Engineer: The target is a bacterial PqqD family protein: MDLNKKVKFADMVFAQEVDGEMVLLDMNSENYFGLDAVGTDIWVAMQQKKNLQEVLESLLEQYDVEEEVIKQDLEAFVHKLVESGLVEVVA

The starting design is a 91-residue minibinder: SSLKIRIKQYKVTSKNLRSFFDALKYAYKNASKEEKEELLDIAKKLLVFLKKPLPESEEEDGEFNFSEEEKEEIERIIEEARELIEEMDNQ

Predicted complex (target, then binder):
């Protein structure tokens, strides 16, 4: 995955944090998603940072985990969000 | 090793919609001015979606067919969303 890219959030996805976890309503697909605490951190970082590389750097600061592992986890998470129709990877 | 990111997915129900809307109301009460503007945008988009006619059901059970109880709850959520939006606009 090219980390210089960023995500575009799907238009009819509504996100709200509840007790440190994120709840996502995708009204186009009529699916409801729950993200755990780490997924919530990534979701928030993707909204704040300019690209996935900066998201990765933010996670490296927050979590005591090897860079290769965080990169794999971030890429897997983003891939799942794309498959679910919640985001697109864009330039 | 890995961050063990979890995503749970379900079909949208009136209970999910209620939970999300209640979280939205709670967030609004505690929000900064900037956050309130974002929450207002979310509330307006949610209201537009909830007022859409449901597609004709050509599909099997478990799809866009809400029970009478669910339809009544969705109508209550619509009314509460309208009231919240009106309150937000009067600030």
């Amino acid at each position: 995955m090219d980390l210089n890219k960023k995500v575009k959030f799907a238009d009819m996805v509504f996100a709200q944090e509840v007790d440190g976890e994120m709840v996502l309503l995708d009204m186009n697909s009529e699916n409801y998603f729950g993200l755990d605490a780490v997924g919530t951190d990534i979701w928030v970082a993707m909204q704040q940072k300019k690209n996935l590389q900066e998201v990765l750097e933010s996670l490296l600061e927050q979590y005591d985990v090897e860079e290769e592992v965080i990169k794999q986890d971030l890429e897997a998470f983003v891939h799942k969000l794309v498959e679910s129709g919640l985001v697109e990877v864009v330039a | 090793s890995s961050l063990k990111i979890r995503i749970k997915q379900y079909k949208v129900t009136s209970k999910n919609l209620r939970s999300f809307f209640d979280a939205l109301k709670y967030a609004y009460k505690n929000a900064s001015k900037e956050e309130k503007e974002e929450l207002l945008d979310i509330a307006k988009k949610l209201l537009v979606f909830l007022k859409k006619p449901l597609p004709e059901s050509e599909e099997e059970d478990g799809e866009f067919n809400f029970s009478e109880e669910e339809k009544e709850e969705i109508e209550r959520i619509i009314e509460e969303a309208r009231e919240l939006i009106e309150e937000m606009d009067n600030q």

Where does it sit?

Analyst: Every structure and binding outcome here is computed, not measured. The binder's strand pairs with the target strand carrying Tyr32 and Gly34. Binder Leu3, Ile5 and Ile7 cover a largely helical target patch including Val38 and Phe77, while the binder's first two helices lie against target Phe14, Gln16, Leu25 and Met27.

Engineer: The first round is I7S+A23F+K45S. Binder Ile7 rests on target Leu35, Phe77 and Lys80, Ala23 grazes target Gln16 and Val18, and Lys45 meets target Phe14. Should we expect improvement?

Analyst: No, expect a decline. The variant cannot be placed reliably. Serine may leave a hydrophobic patch uncovered, but any of the mutations could be responsible.

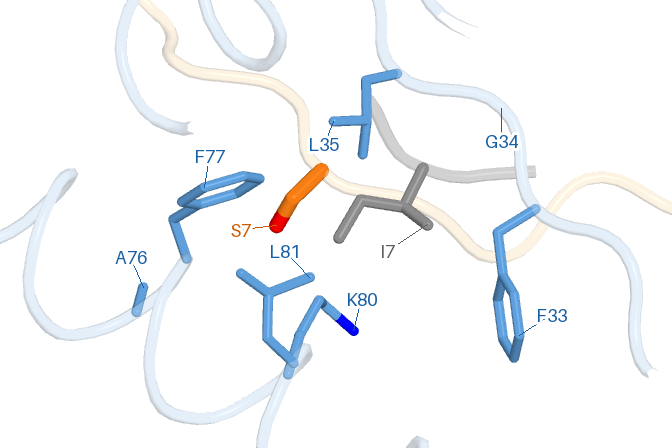
I7S near target Leu35, Phe77 and Lys80, with the old side chain gray, the new orange and target residues blue. These views use one predicted model apiece and draw its polar contacts as dashes; some don't hold up in repeat predictions, and the text doesn't count them.

Engineer: Binder Lys8 shares a backbone hydrogen bond with target Gly34. What does K8V do to the strength of the complex?

Analyst: Nothing notable is predicted. Valine keeps that bond, suggesting the backbone matters more here than the side chain.

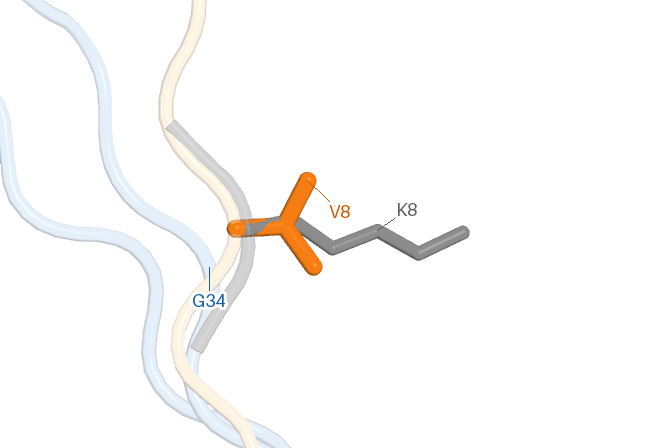
K8V beside target Gly34.

Engineer: Characterise the outcome of I7L, at the contact with target Leu35, Phe77 and Lys80.

Analyst: Predicted binding is unchanged. Leucine trades target Phe77 for Phe33, Leu81 and Leu86, apparently an equivalent hydrophobic fit.

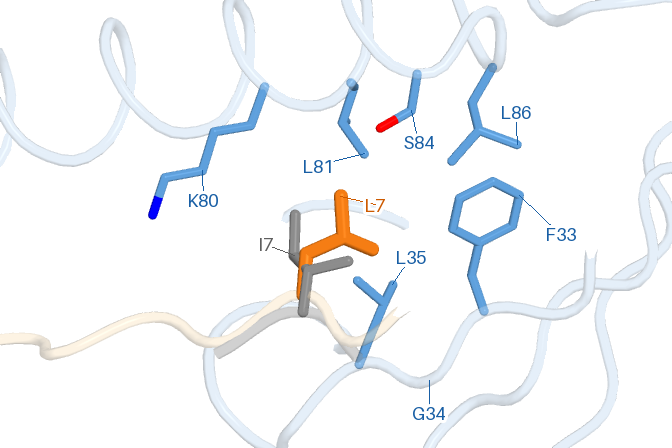
I7L among target Phe33, Leu35, Lys80 and Leu81.

Engineer: Binder Arg6 hydrogen-bonds through its backbone to target Asp36, while Leu17 and Leu46 touch target Leu25 and Phe14 respectively. Is R6K+L17F+L46I likely to gain or lose affinity?

Analyst: Likely to lose it. No dependable model of the complex emerges, so contacts cannot explain why.

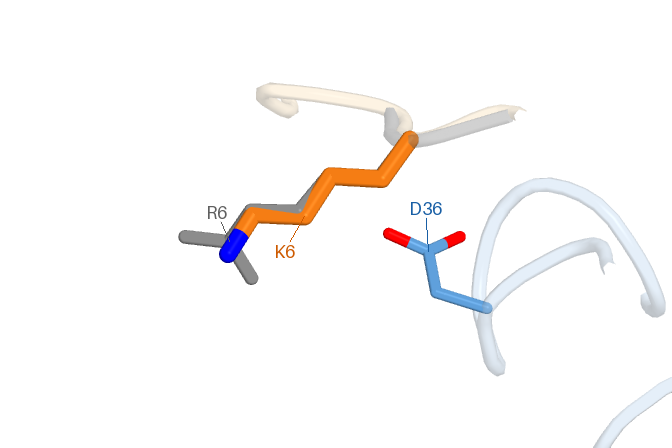
R6K beside target Asp36.

Engineer: Binder Ile5 lies against target Val38, Asp73 and Phe77. Binder Gln9 hydrogen-bonds to target Asn31 and touches Phe33, and binder Lys11 skims target Ser29 to Asn31. Does I5N+Q9I+K11Y weaken or strengthen association?

Analyst: It is predicted to weaken it, leaving the binder's placement uncertain. Putting polar asparagine on a hydrophobic patch is one possible cause, and removing glutamine's hydrogen bond another.

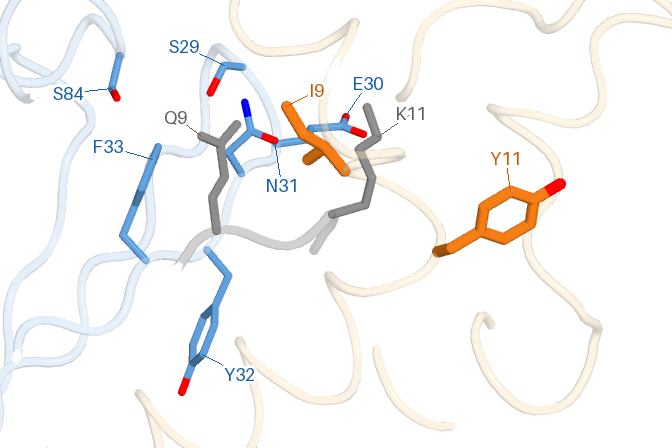
Q9I+K11Y laid onto the earlier design's pose, near target Ser29, Glu30, Asn31 and Phe33.

Engineer: Binder Ala27 only brushes target Gln16, as Ile42 does target Phe14 and Ala15. How does predicted affinity change with A27N+I42T?

Analyst: It rises sharply, and this variant replaces the start as the best design so far. Binder Asn27 hydrogen-bonds to target Gln16 and the Glu17 backbone. Binder Thr42 settles against target Phe14, and Phe20 picks up target Tyr32. The amide plausibly satisfies polar groups that alanine cannot, though this round doesn't separate the mutations.

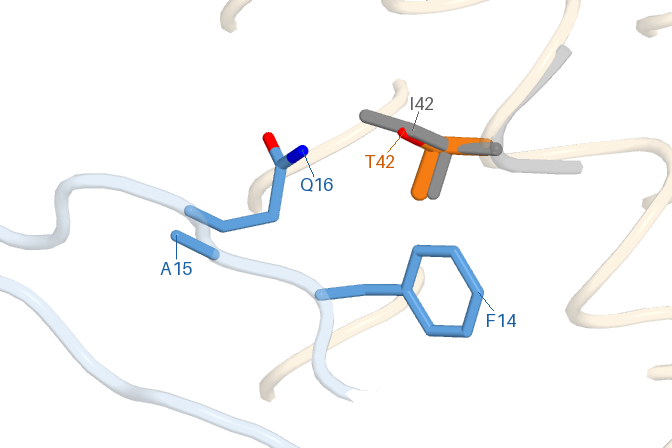
I42T near target Phe14, Ala15 and Gln16.

Engineer: If we introduce N27S, replacing that link to target Gln16 and Glu17, should the binder improve?

Analyst: No, a decline is expected. Serine keeps the bond to target Gln16 but is probably too short to reach the Glu17 backbone too.

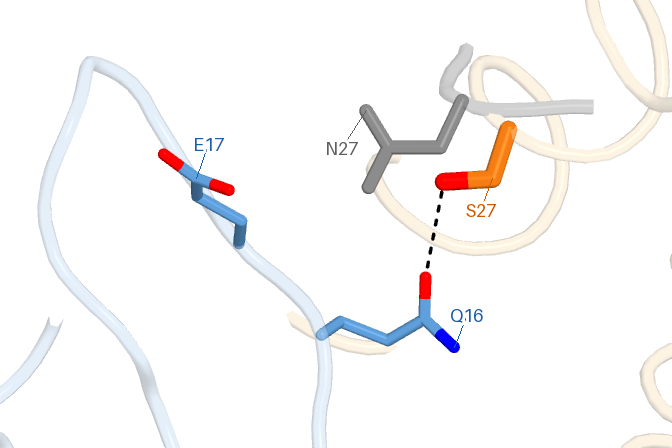
N27S beside target Gln16 and Glu17.

Engineer: Binder Phe49 now leans on target Met27 and Glu30. What does F49Y do to the complex?

Analyst: Nothing notable to its modelled strength. Tyrosine retains target Met27 but not Glu30, and its hydroxyl appears to add nothing useful.

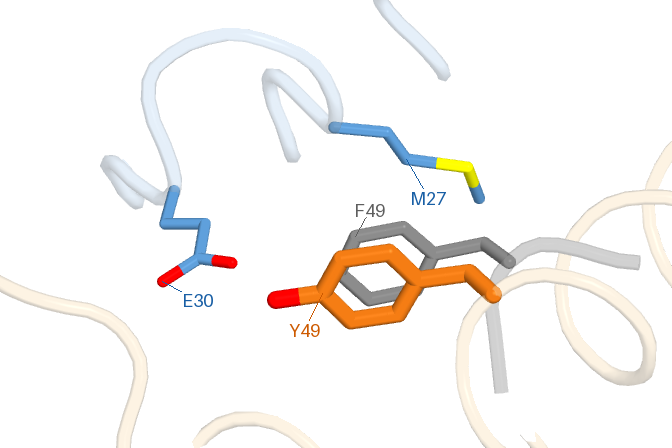
F49Y near target Met27 and Glu30.

Engineer: Characterise N27M, again replacing the asparagine bonded to target Gln16 and Glu17.

Analyst: Predicted binding is severely impaired. Methionine touches target Gln16 but makes neither hydrogen bond, and binder Thr42 loses target Phe14. Alongside serine's smaller decline, this suggests the site rewards hydrogen bonding over bulk.

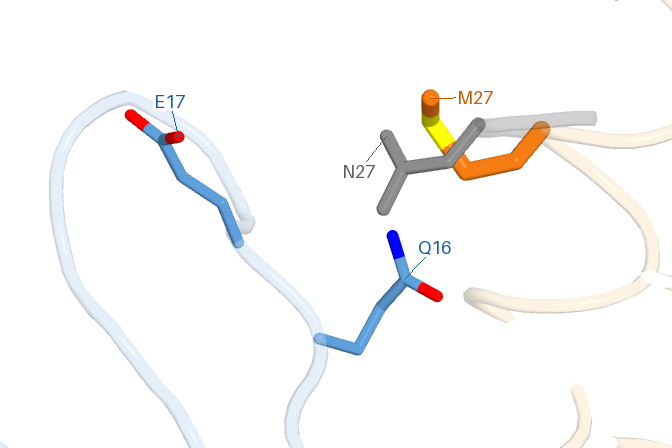
N27M beside target Gln16 and Glu17.

Engineer: Binder Tyr10 pairs backbones with target Tyr32 and lies against it, while Thr42 contacts target Phe14. Is Y10W+T42L likely to gain or lose affinity?

Analyst: Likely neither. Tryptophan preserves both interactions and adds target Phe33, and leucine still meets target Phe14. The extra hydrophobic surface seems to bring no net benefit.

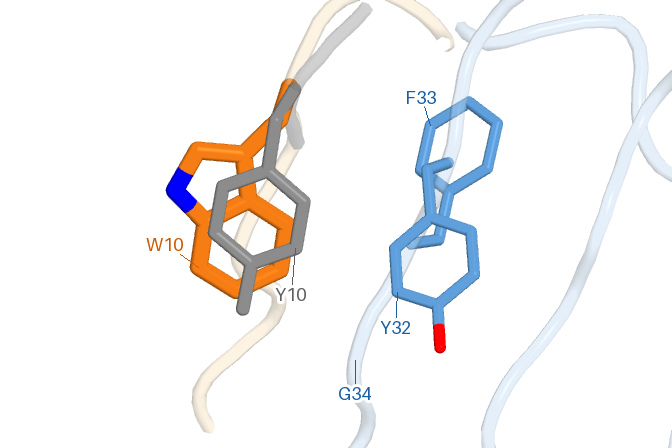
Y10W near target Tyr32, Phe33 and Gly34.

Engineer: Binder Val12 shares a backbone hydrogen bond with target Glu30 and nestles against it and Asn31. Binder Leu46 now touches target Met27. Does V12I+L46A weaken or strengthen association?

Analyst: It weakens the modelled association. Isoleucine keeps valine's interactions and adds target Leu25 and Tyr32, but alanine scarcely reaches target Met27, and binder Phe20 loses target Tyr32. The shortened leucine may be the cost, though neither mutation is isolated.

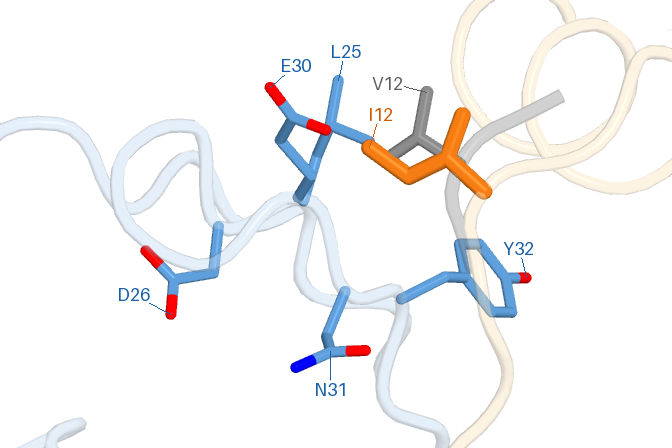
V12I among target Leu25, Glu30, Asn31 and Tyr32.

Engineer: S1R+V12F changes that same valine at target Glu30 and Asn31, plus binder Ser1, which grazes target Asp73. What happens to predicted affinity?

Analyst: It falls steeply. Arginine merely skims target Asp64, Val65 and Val69. Phenylalanine contacts target Leu25 and Glu30 without the backbone bond, perhaps because its ring displaces the binder's loop.

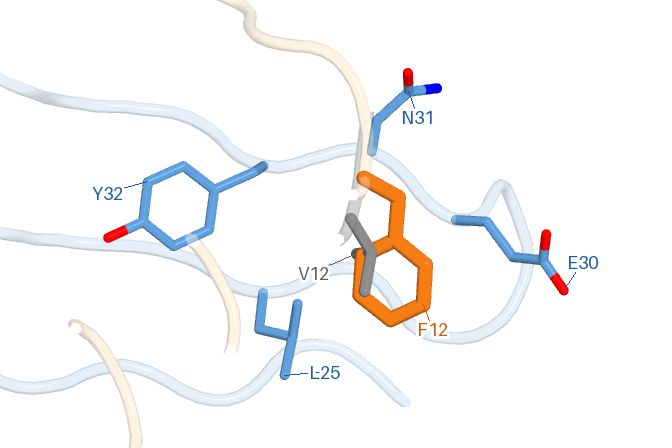
V12F among target Leu25, Glu30, Asn31 and Tyr32.

Engineer: Should we expect improvement from V12P alone, at that backbone link to target Glu30?

Analyst: No, expect a large decline. Proline still touches target Glu30, but the hydrogen bond disappears. Proline has no backbone NH to donate and restricts the loop's shape, so this supports the bond being important.

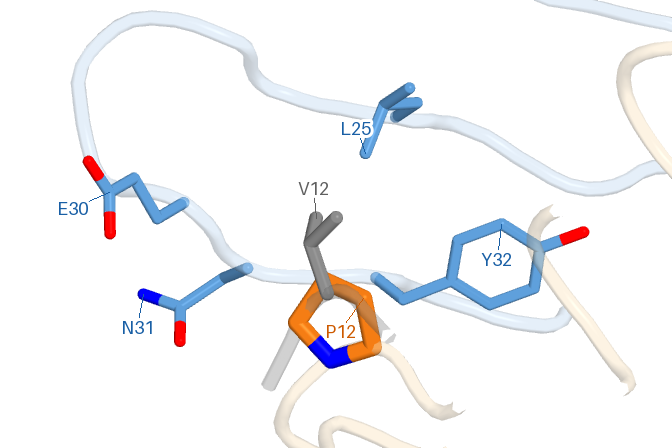
V12P near target Glu30 and Asn31.

Engineer: What does Y10F do to the complex, given binder Tyr10's packing and backbone bond with target Tyr32?

Analyst: Its computed strength hardly moves. The bond stays while the packing goes, so the hydroxyl and that packing both look dispensable.

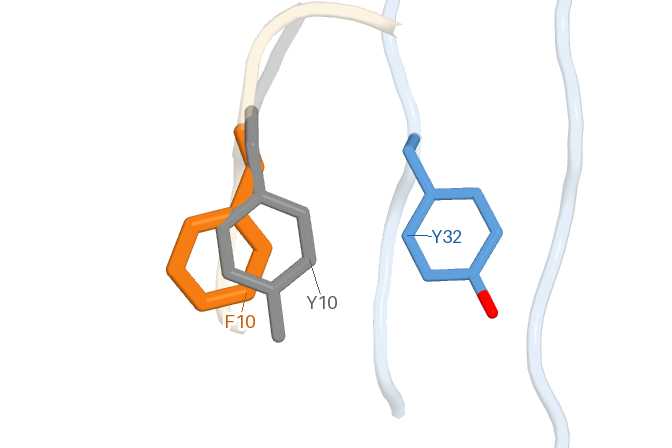
Y10F beside target Tyr32.

Engineer: Binder Asn16 rests on target Tyr32, while Ser1 and Leu39 lightly touch target Asp73 and Gln16 respectively. Is S1N+N16D+L39G likely to gain or lose affinity?

Analyst: Likely to lose a great deal. Binder Asn1 brushes target Val65 and Val69, Asp16 keeps target Tyr32, and Gly39 has no lasting contact. Binder Lys11 gains a salt bridge to target Glu30, but Phe20 loses target Tyr32. These shifts explain little; glycine might destabilise the binder's second helix.

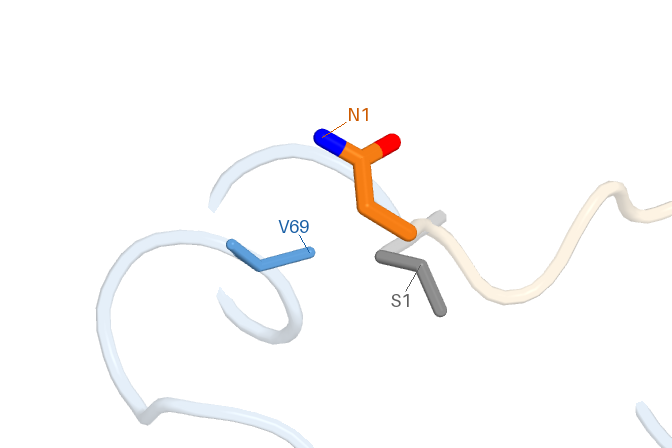
S1N near target Val69.

Engineer: Does Y10E, replacing the ring against target Tyr32, weaken or strengthen association?

Analyst: It greatly strengthens the predicted association, and joins A27N+I42T in the best design so far. Glutamate keeps just the backbone bond. Binder Ala23 and Lys45 gain packing against target Gln16 and Met27 respectively, while binder Gln9 loses its hydrogen bond to target Asn31. The binder may seat differently, but glutamate's own contacts don't explain the gain.

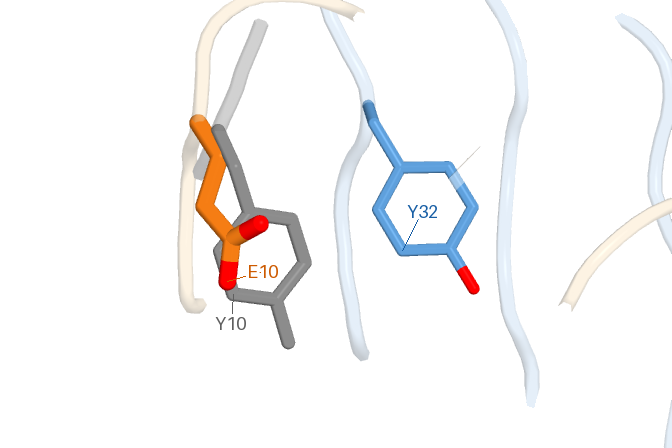
Y10E beside target Tyr32.

Engineer: Binder Ser19 grazes target Tyr32, and binder Pro53 and Asp89 have no persistent target contact. Describe the change in predicted affinity from S19K+P53I+D89E.

Analyst: It rises, so all three enter the best design so far. Lysine brushes target Val23 and Tyr32, isoleucine brushes target Glu30, and glutamate finds no steady partner. Binder Phe49 gains target Leu25, while Phe20 loses target Tyr32. Removing proline may steady the second helix, but no single mutation can take credit.

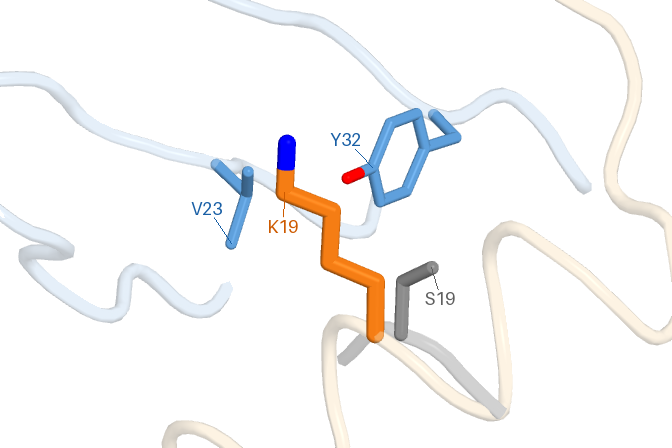
S19K near target Val23 and Tyr32.

Engineer: Binder Lys4 only just reaches target Asp36, as Lys19 does target Val23 and Tyr32. Should K4N+K19R improve things?

Analyst: No, expect no meaningful change. Asparagine remains peripheral, and arginine hydrogen-bonds to target Tyr32, possibly just replacing a bond to water.

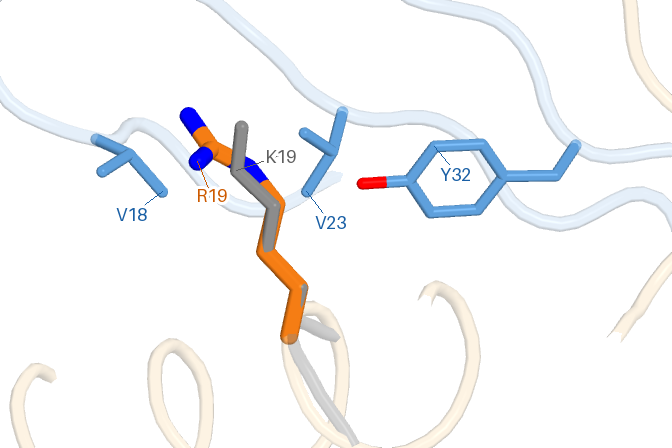
K19R near target Val18, Val23 and Tyr32.

Engineer: K19N+K45R+F49H alters that lightly engaged Lys19, along with binder Lys45, on target Phe14 and Met27, and binder Phe49, on target Leu25, Met27 and Glu30. What does it do to the complex?

Analyst: It is predicted to weaken it. Asparagine skims target Tyr32, arginine keeps only target Phe14, and histidine contacts target Met12, Phe14 and Met27. Binder Thr42 and Leu46 lose their packing, and Lys11 its bond to the target Ser29 backbone. The second helix may fit less well, though the cause isn't isolated.

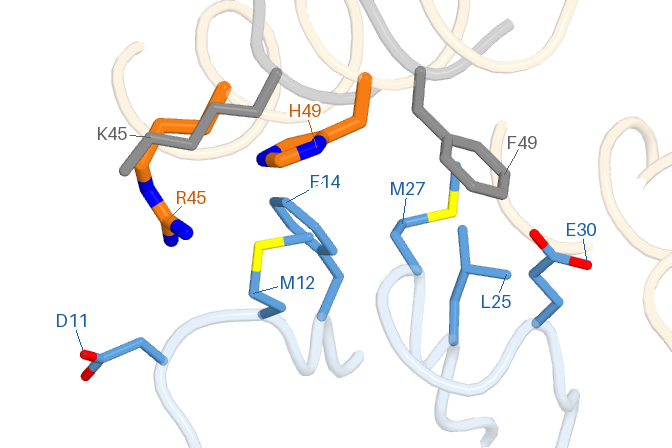
K45R+F49H near target Met12, Phe14, Leu25 and Met27.

Engineer: Which design ranks best overall?

Analyst: The one carrying Y10E+S19K+A27N+I42T+P53I+D89E, with a confidently modelled interface and predicted binding far above the start: SSLKIRIKQEKVTSKNLRKFFDALKYNYKNASKEEKEELLDTAKKLLVFLKKILPESEEEDGEFNFSEEEKEEIERIIEEARELIEEMENQ

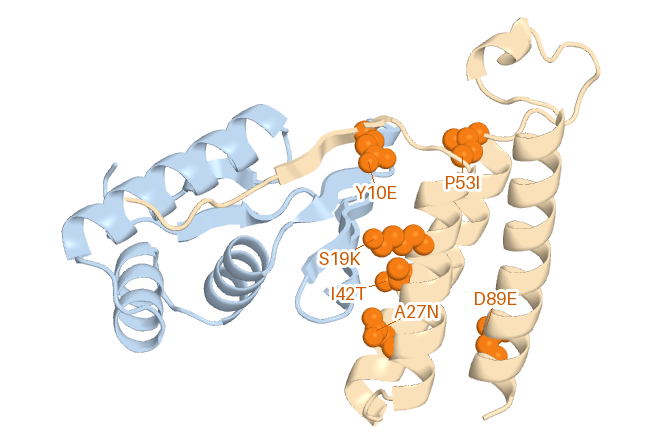
The whole final complex, target pale blue and binder pale orange, with side chains that differ from the start as orange spheres.

Engineer: What does this target want from a binder?

Analyst: The predictions favor backbone pairing from binder positions 6, 8, 10 and 12 to target Asp36, Gly34, Tyr32 and Glu30. Along that stretch, position 8 accepts lysine or valine, glutamate outranks aromatics at 10, and valine suits 12. They also favor asparagine at binder 27, reaching both target Gln16 and the Glu17 backbone.

Hydrophobic side chains supply much of the remaining modelled interface. Binder Leu3, Ile5 and isoleucine or leucine at 7 cover the helical patch, while binder Leu17, Phe20, Leu46 and phenylalanine or tyrosine at 49 cover target Phe14, Leu25 and Met27.

The predictions argue against proline at binder 12 and methionine or serine at 27. Less certainly, because these come with other mutations, they disfavor polar residues at 5 and 7, phenylalanine at 12, glycine at 39 and alanine at 46.